# A minibinder on the helical face of RecO

The binder covered a largely helical surface of RecO, a DNA repair protein from Bacteroidota. Nonpolar side chains lay in the middle of this surface, bordered by charged residues, several loops and a short stretch of strand. All structures and binding outcomes described here were computed, not measured.

Target sequence: MLHKTQGVVFRFTKYGETSIIVTIFTTLFGIQSYIVNGVRSKSLKSKIALYQPLTLLDLVVYYKENASIKRIKELKCLHPYQTVTSDIRKSSIAMFIAEILNKTVKEESHAQELCDFIITSMIILDTHEKTENFHLIFLLKLSRYLGFGAQFVNEVLGGRFTDEAIEKIIDQLIKADYTDVISMTIAQRREILELLVSFYADHVETIGELKSLAVLREIVS

Starting binder, 67 residues: SNEEKVEKRKEEYEKLKKRYEEKGENNPDAQIVFTFLQRVVKFDLTSDKAIRVFKILLKHLDKILNQ

Structure prediction before any mutation:
């Protein structure tokens, strides 16, 4: 049976000579695996760009409950990125988002709300000029969908100590939307990022080493 | 010269790209790192920030591919 859904590409793997298996987080079905034939052949090679991490897609898919790998009938790009792929700061934030999502999003509960949140967030990242705090606000918002969101600064800190200025900034970030202006120094932003990563590590066993953190420190500093 | 340094970094990229294509394309961490490395190579590799990011991504990918 055919279903229309939106989705966010998480990753793909090579399959056989010319095919891939793509993992897409869909609004209707959560995380799903799809086989895409011929996309690595020379005649269709240009279409592999549709399957890069964080590509936003409109999909028409075949759904069978007992099939672990499914098929796509139709797809198109929901939102062609304008600046995320050409601005080094936004690209670095997107790398971080891709890494975080791949390591944290595993459950199908709240799939529609979480997928809508990710899509909206990526569109905001692509269209907004001021993005220096985007990843901090994204982490706090994402934690709510993952089931460990904080209402209070002490829940973020988890027994760690910091100064009063940092605590006040974290309290502002908890309440913030992406468009809010929240002033902080480069040193404060770096410390808050480390505290938020520690907050995630307290709650997510699979978080591991985040390769994107070194990139963010160089670019967002 | 800056042109010689940019050309050397592009050579390093091409060597690592070949290794990625041989053994890294099915590793999700490698795929994320390589995707963003490709974008950085399109930037002007004479900018200090772009060069530092390029070196970080090369180290990460090399480490992943050597495990």
């Amino acid at each position: 049976m055919l279903h229309k859904t939106q989705g966010v590409v998480f990753r793909f793997t090579k399959y056989g000579e010319t095919s891939i298996i793509v993992t897409i987080f869909t609004t209707l079905f959560g995380i799903q695996s799809y086989i895409v034939n011929g996309v690595r052949s020379k005649s269709l090679k240009s279409k592999i760009a549709l399957y890069q991490p964080l590509t936003l897609l409109d999909l028409v898919v075949y759904y069978k409950e007992n099939a672990s790998i499914k098929r796509i009938k139709e797809l198109k790009c929901l939102h062609p990125y304008q600046t995320v792929t050409s601005d080094i700061r936004k690209s670095s934030i997107a790398m971080f988002i891709a890494e975080i999502l791949n390591k944290t999003v595993k459950e199908e509960s709240h799939a529609q709300e979480l997928c809508d949140f990710i899509i909206t967030s990526m569109i905001i990242l692509d269209t907004h000029e001021k993005t220096e705090n985007f990843h901090l606000i994204f982490l706090l918002k994402l934690s709510r969908y993952l089931g460990f969101g904080a209402q209070f600064v002490n829940e973020v800190l988890g027994g760690r100590f910091t100064d009063e200025a940092i605590e006040k900034i974290i309290d502002q970030l908890i309440k913030a939307d992406y468009t809010d202006v929240i002033s902080m120094t480069i040193a404060q932003r770096r410390e808050i990022l480390e505290l938020l990563v520690s907050f995630y590590a307290d709650h997510v066993e699979t978080i591991g080493e985040l390769k994107s953190l070194a990139v963010l420190r160089e670019i967002v500093s | 010269s800056n042109e010689e340094k940019v050309e050397k970094r592009k050579e390093e990229y091409e060597k690592l790209k070949k290794r990625y294509e041989e053994k890294g394309e099915n590793n999700p961490d490698a795929q994320i790192v390589f995707t963003f490395l490709q974008r950085v190579v399109k930037f002007d590799l004479t900018s200090d920030k772009a060069i530092r990011v390029f070196k970080i991504l090369l180290k990460h990918l090399d480490k992943i591919l050597n495990q």

The binder's helix 2 lay against target S91 and M95, while its helix 3 followed the target from K211 to I219. Each variant was built on the working design, meaning the best design up to that point, and compared with it.

## The connecting loop and the central patch

F43->S, in the loop between binder helices 2 and 3, left predicted binding about the same. The phenylalanine had rested against target S86 and I88, whereas serine found no lasting partner. Binder V53 picked up a contact with target I88, which may have compensated. The starting sequence remained the working design.

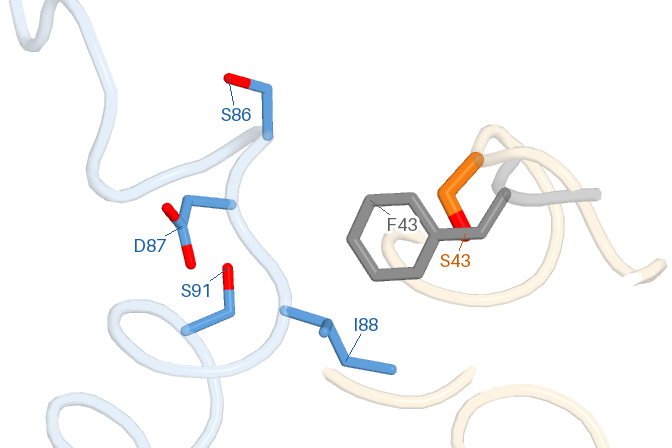
F43->S beside target S86, D87, I88 and S91, with the old side chain gray, the new one orange and target residues blue. Each close-up shows one of several predicted models, with close polar atoms joined by dashes; the description keeps to bonds found in a majority of the models.

With F36->I, in helix 2, the binder was predicted to bind far more weakly. Isoleucine still reached target S91 and M95, although binder I32 lost touch with target N102. The smaller, branched side chain probably filled this space less well than the flat ring had.

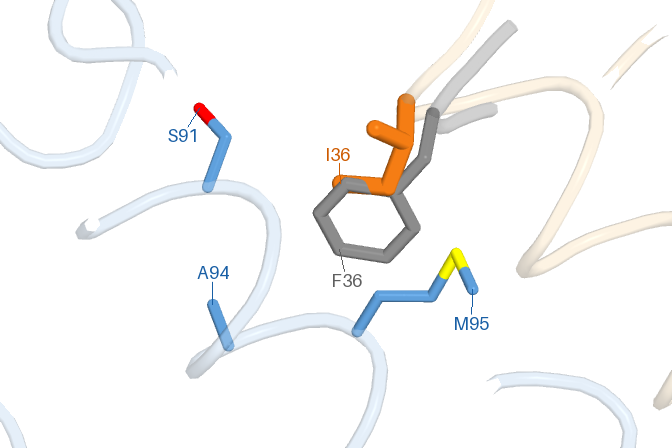
F36->I with target S91, A94 and M95.

F36->Y/L57->F changed both helices and also gave much weaker predicted binding. Both new rings kept the old partners, including target M95, and tyrosine added target A94. Nearby contacts shifted, with binder V33 leaving target K211 and binder V53 leaving target V215. Two enlarged side chains may have crowded the center, but neither could be blamed alone. Binder F36 and L57 stayed.

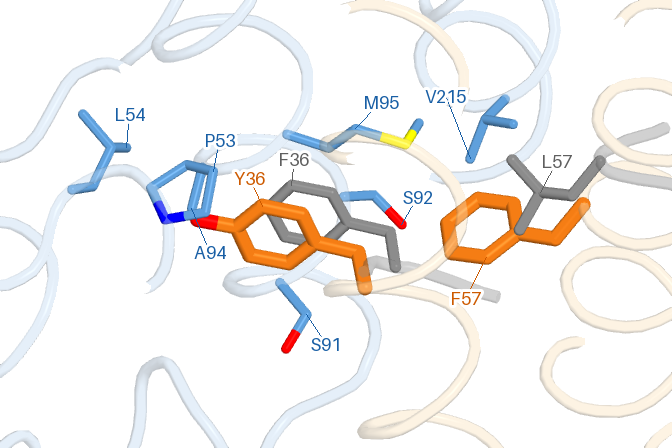
F36->Y/L57->F among target residues including S91, A94, M95 and V215.

## The polar rim

The K49->F variant, in helix 3, was predicted to bind more weakly. Lysine had lain against target I219, and the ring kept that contact while adding target I88 and R89. Binder V33 and V53 again lost target K211 and V215, respectively, so accommodating the ring may have disturbed the fit elsewhere.

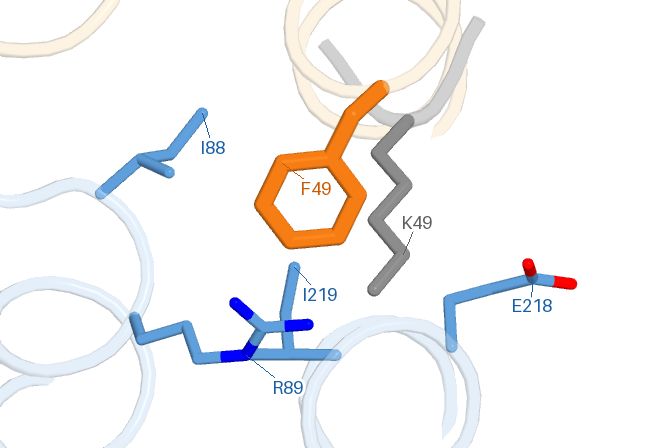
K49->F near target I88, R89, E218 and I219.

D29->E, early in helix 2, made little difference to predicted binding. The longer acid kept the salt bridge to target K211 and added one to target K103, but remained close to the negative charge of target E99. Exposed salt bridges often contribute little, which could explain the result.

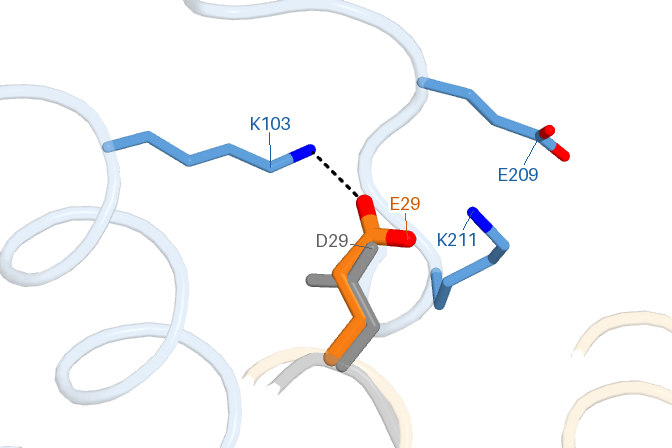
D29->E with target K103, E209 and K211.

For D29->S/R52->L, the prediction was weaker binding. Serine gave up the salt bridge to target K211, though it also escaped the repulsion of target E99. Leucine, in helix 3, still touched target E218 but could not pair with its charge as arginine had. Losing these pairings plausibly hurt, though the share of each mutation was unresolved.

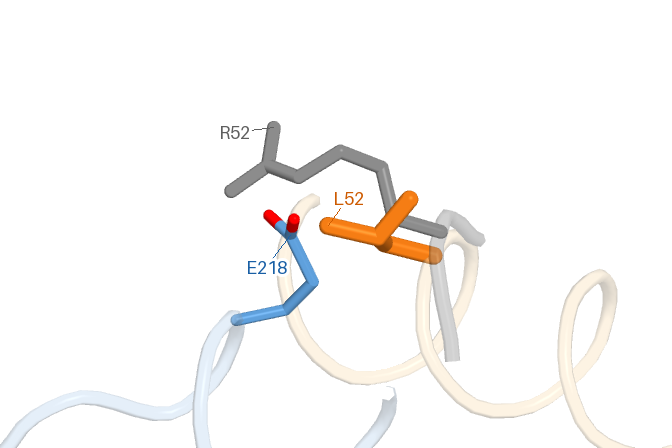
R52->L beside target E218.

Q31->D/K49->F was predicted to bind far more weakly. No reliable arrangement of the complex emerged, so the new contacts could not be read. Binder Q31, in helix 2, had leaned on target F12 and hydrogen-bonded to its backbone. Because K49->F alone cost less, aspartate probably added to the damage, perhaps because its charged side chain cannot donate a hydrogen bond.

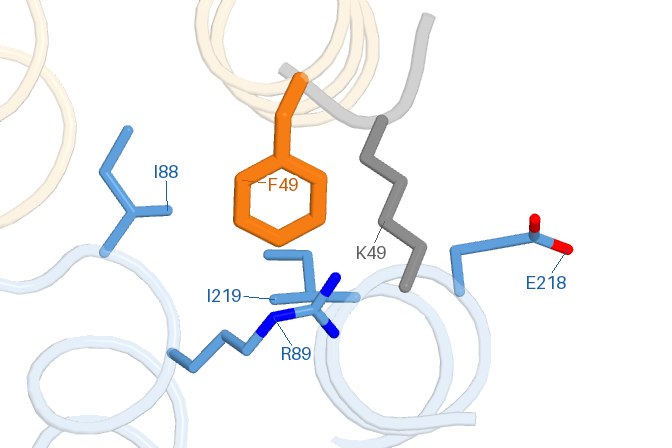
K49->F with target I88, R89, E218 and I219.

Predicted binding held steady with Q31->T. Threonine preserved the hydrogen bond to the backbone of target F12 while losing glutamine's packing there. The preceding binder loop traded contacts: N26 released target T13 and K14, and binder E25 gained a backbone hydrogen bond to target K14.

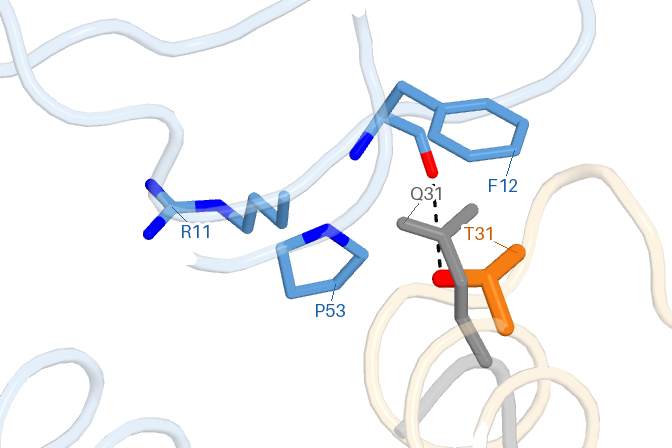
Q31->T near target R11, F12 and P53.

I64->K, near the end of helix 3, was predicted to make the binder hold more weakly. Isoleucine had lain along target K211, whose side chain is mostly hydrocarbon. Lysine replaced that contact with one positive charge near another, a likely source of the loss. None of these rim mutations was carried forward.

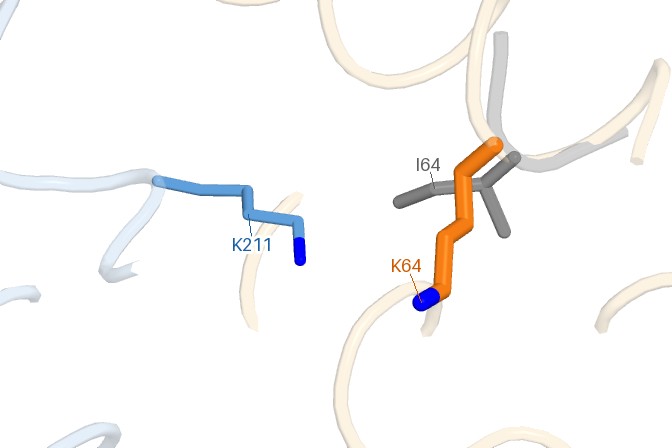
I64->K beside target K211.

## The nonpolar surfaces at target I88 and V215

With F43->M, in the connecting loop, the binder was predicted to bind more tightly. Methionine retained target S86 and I88 and added target D87, while binder V40 and V53 both closed onto target I88. Since serine had been neutral here, the gain probably reflected how well the flexible chain fitted, beyond simply removing the ring. This variant became the working design.

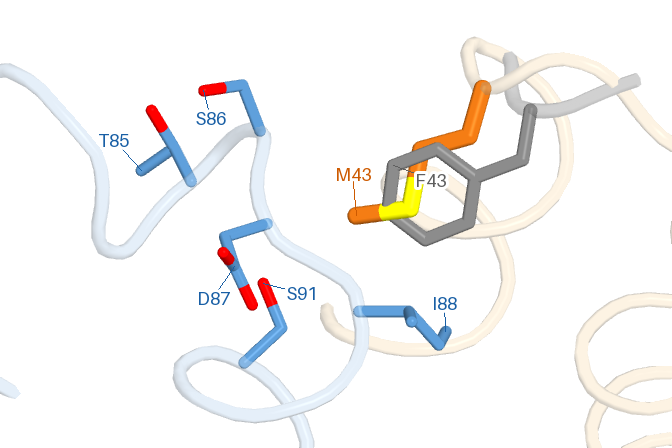
F43->M among target T85, S86, D87, I88 and S91.

I56->N, in helix 3, led to far weaker predicted binding and was not kept. Isoleucine had spanned target A214, V215 and E218, but asparagine only grazed V215. Binder V40 also lost target I88, and binder V53 lost target V215. A polar amide appeared to be a poor cover for this largely nonpolar patch.

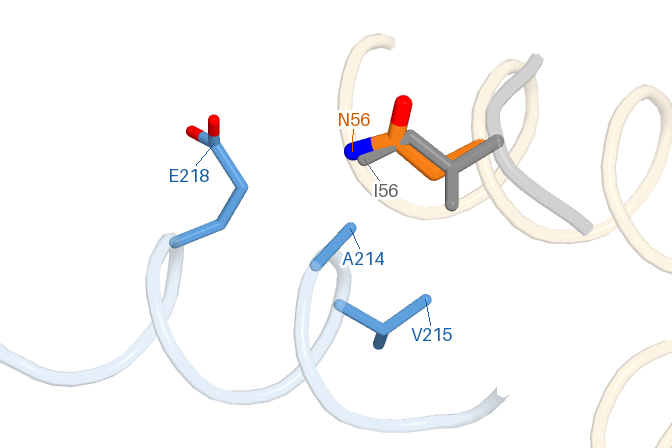
I56->N facing target A214, V215 and E218.

## The strand and bordering loops

Q31->T, now alongside binder M43, was again predicted to bind about as tightly as the working design. As before, the hydrogen bond to target F12 survived and the packing against it did not. Binder D29 also lost its salt bridge to target K211, without an evident net cost.

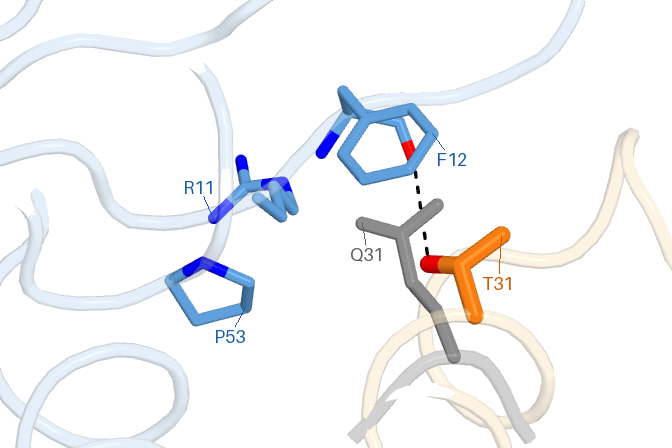
Q31->T with target R11, F12 and P53.

N26->D/T35->Y produced no clear change in predicted binding. In the loop, aspartate lost asparagine's hydrogen bond to target K14 and only brushed the strand. In helix 2, tyrosine lay against target Q52 and P53 but gave up threonine's hydrogen bond to Q52. The mutations may each have been neutral, or may have offset one another.

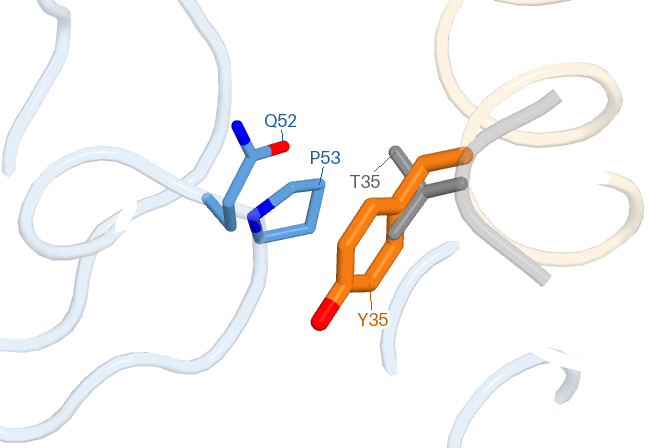
T35->Y beside target Q52 and P53.

R39->Q, late in helix 2, was likewise predicted to be neutral for binding. Glutamine maintained the contact with target T85 and added a hydrogen bond to target S91. That bond may merely have replaced one to water, and arginine's charge seemed dispensable.

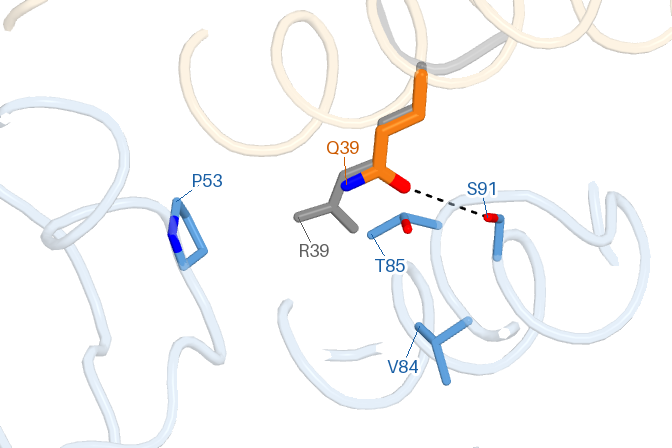
R39->Q near target P53, V84, T85 and S91.

After K63->N, late in helix 3, predicted binding was essentially unchanged. The lysine had formed a salt bridge with target E209 in the starting design but hardly reached it in the working design, so there was probably little to lose. Asparagine made no persistent contact. The working design still carried only F43->M.

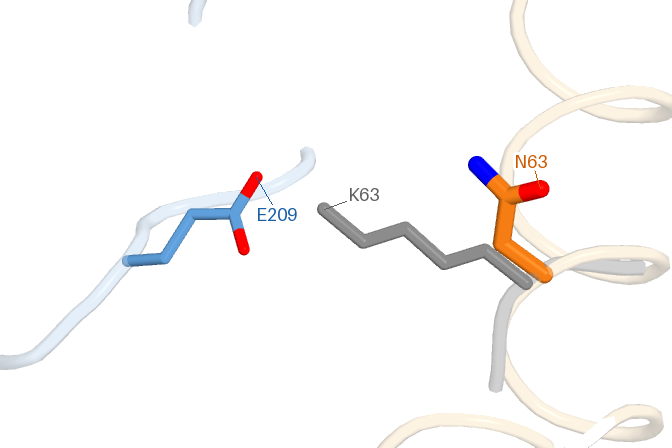
K63->N beside target E209.

## Helix 3 and the start of helix 2

The L57->A variant was predicted to bind more tightly. Leucine had contacted target M95 and V215, whereas alanine scarcely reached V215. Although some neighboring contacts also disappeared, binder F36 gained target I88 and binder D29 formed a salt bridge with target K103. Removing bulk may have let helix 2 settle more favorably, consistent with the crowding suspected in F36->Y/L57->F. The alanine was carried forward.

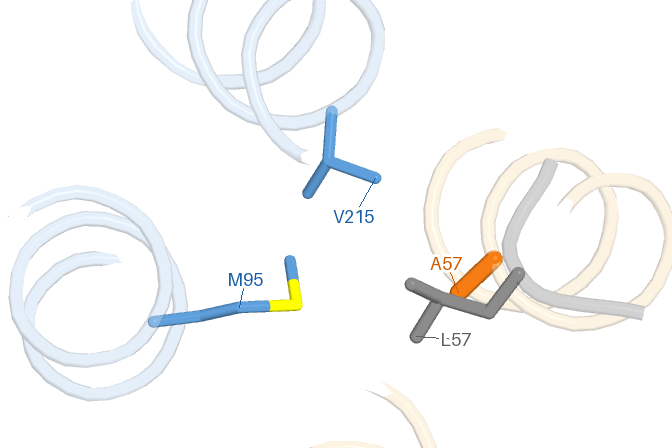
L57->A facing target M95 and V215.

Tighter binding was also predicted for P28->T/H60->I. At the start of helix 2, threonine kept proline's contact with target R11 and added target N102. In helix 3, histidine had been touching target A214, and isoleucine lay against target K211 instead. Either new contact could have helped, but the mutations were not tested separately. Both entered the working design.

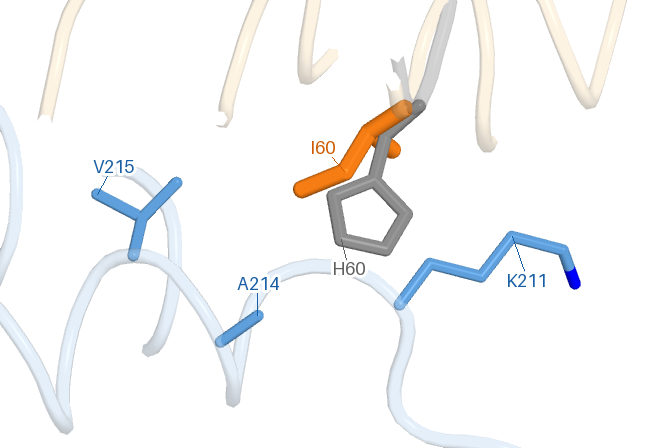
H60->I with target K211, A214 and V215.

I56->V left predicted binding about where it was, and isoleucine was retained. Valine lost target E218 but still covered target A214 and V215. Set beside the asparagine result, this suggested that nonpolar cover of those two residues mattered more than reach.

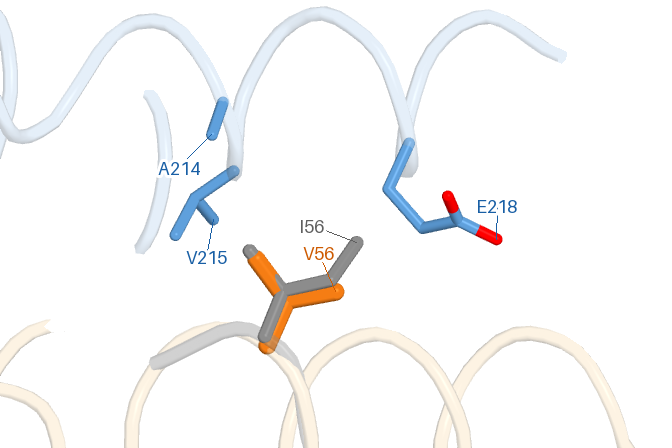
I56->V facing target A214, V215 and E218.

## The interface as a whole

The best design carried P28->T/F43->M/L57->A/H60->I. It was predicted to bind far more tightly than the start, with a confidently modelled interface.

Final binder: SNEEKVEKRKEEYEKLKKRYEEKGENNTDAQIVFTFLQRVVKMDLTSDKAIRVFKIALKILDKILNQ

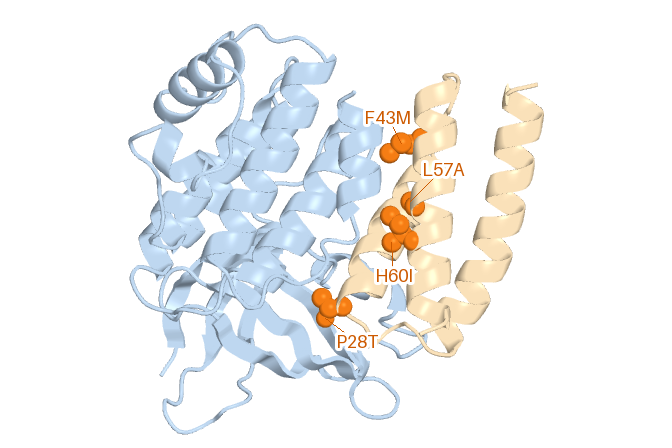
The final complex, with the target pale blue, the binder pale orange and the side chains that differ from the start as orange spheres.

The predictions favored a nonpolar center with carefully sized side chains. On the binder, this meant phenylalanine at 36 against target S91 and M95, isoleucine or valine at 56 over target A214 and V215, and methionine at 43 beside target S86 to I88. Alanine was preferred to leucine at binder position 57. Target K211 was best served by a nonpolar neighbor at binder position 64, and binder I60 and T28 were favored as a pair.

At the rim, the predictions supported a neutral hydrogen-bonding residue at binder position 31 for the backbone of target F12. They also favored keeping the binder's acid at 29 and arginine at 52 over removing both, while positions 39 and 63 tolerated neutral amides. The binder changes to avoid were isoleucine at 36, the bulky Y36 and F57 combination, a polar amide at 56, a positive charge at 64, and phenylalanine at 49, especially together with aspartate at 31.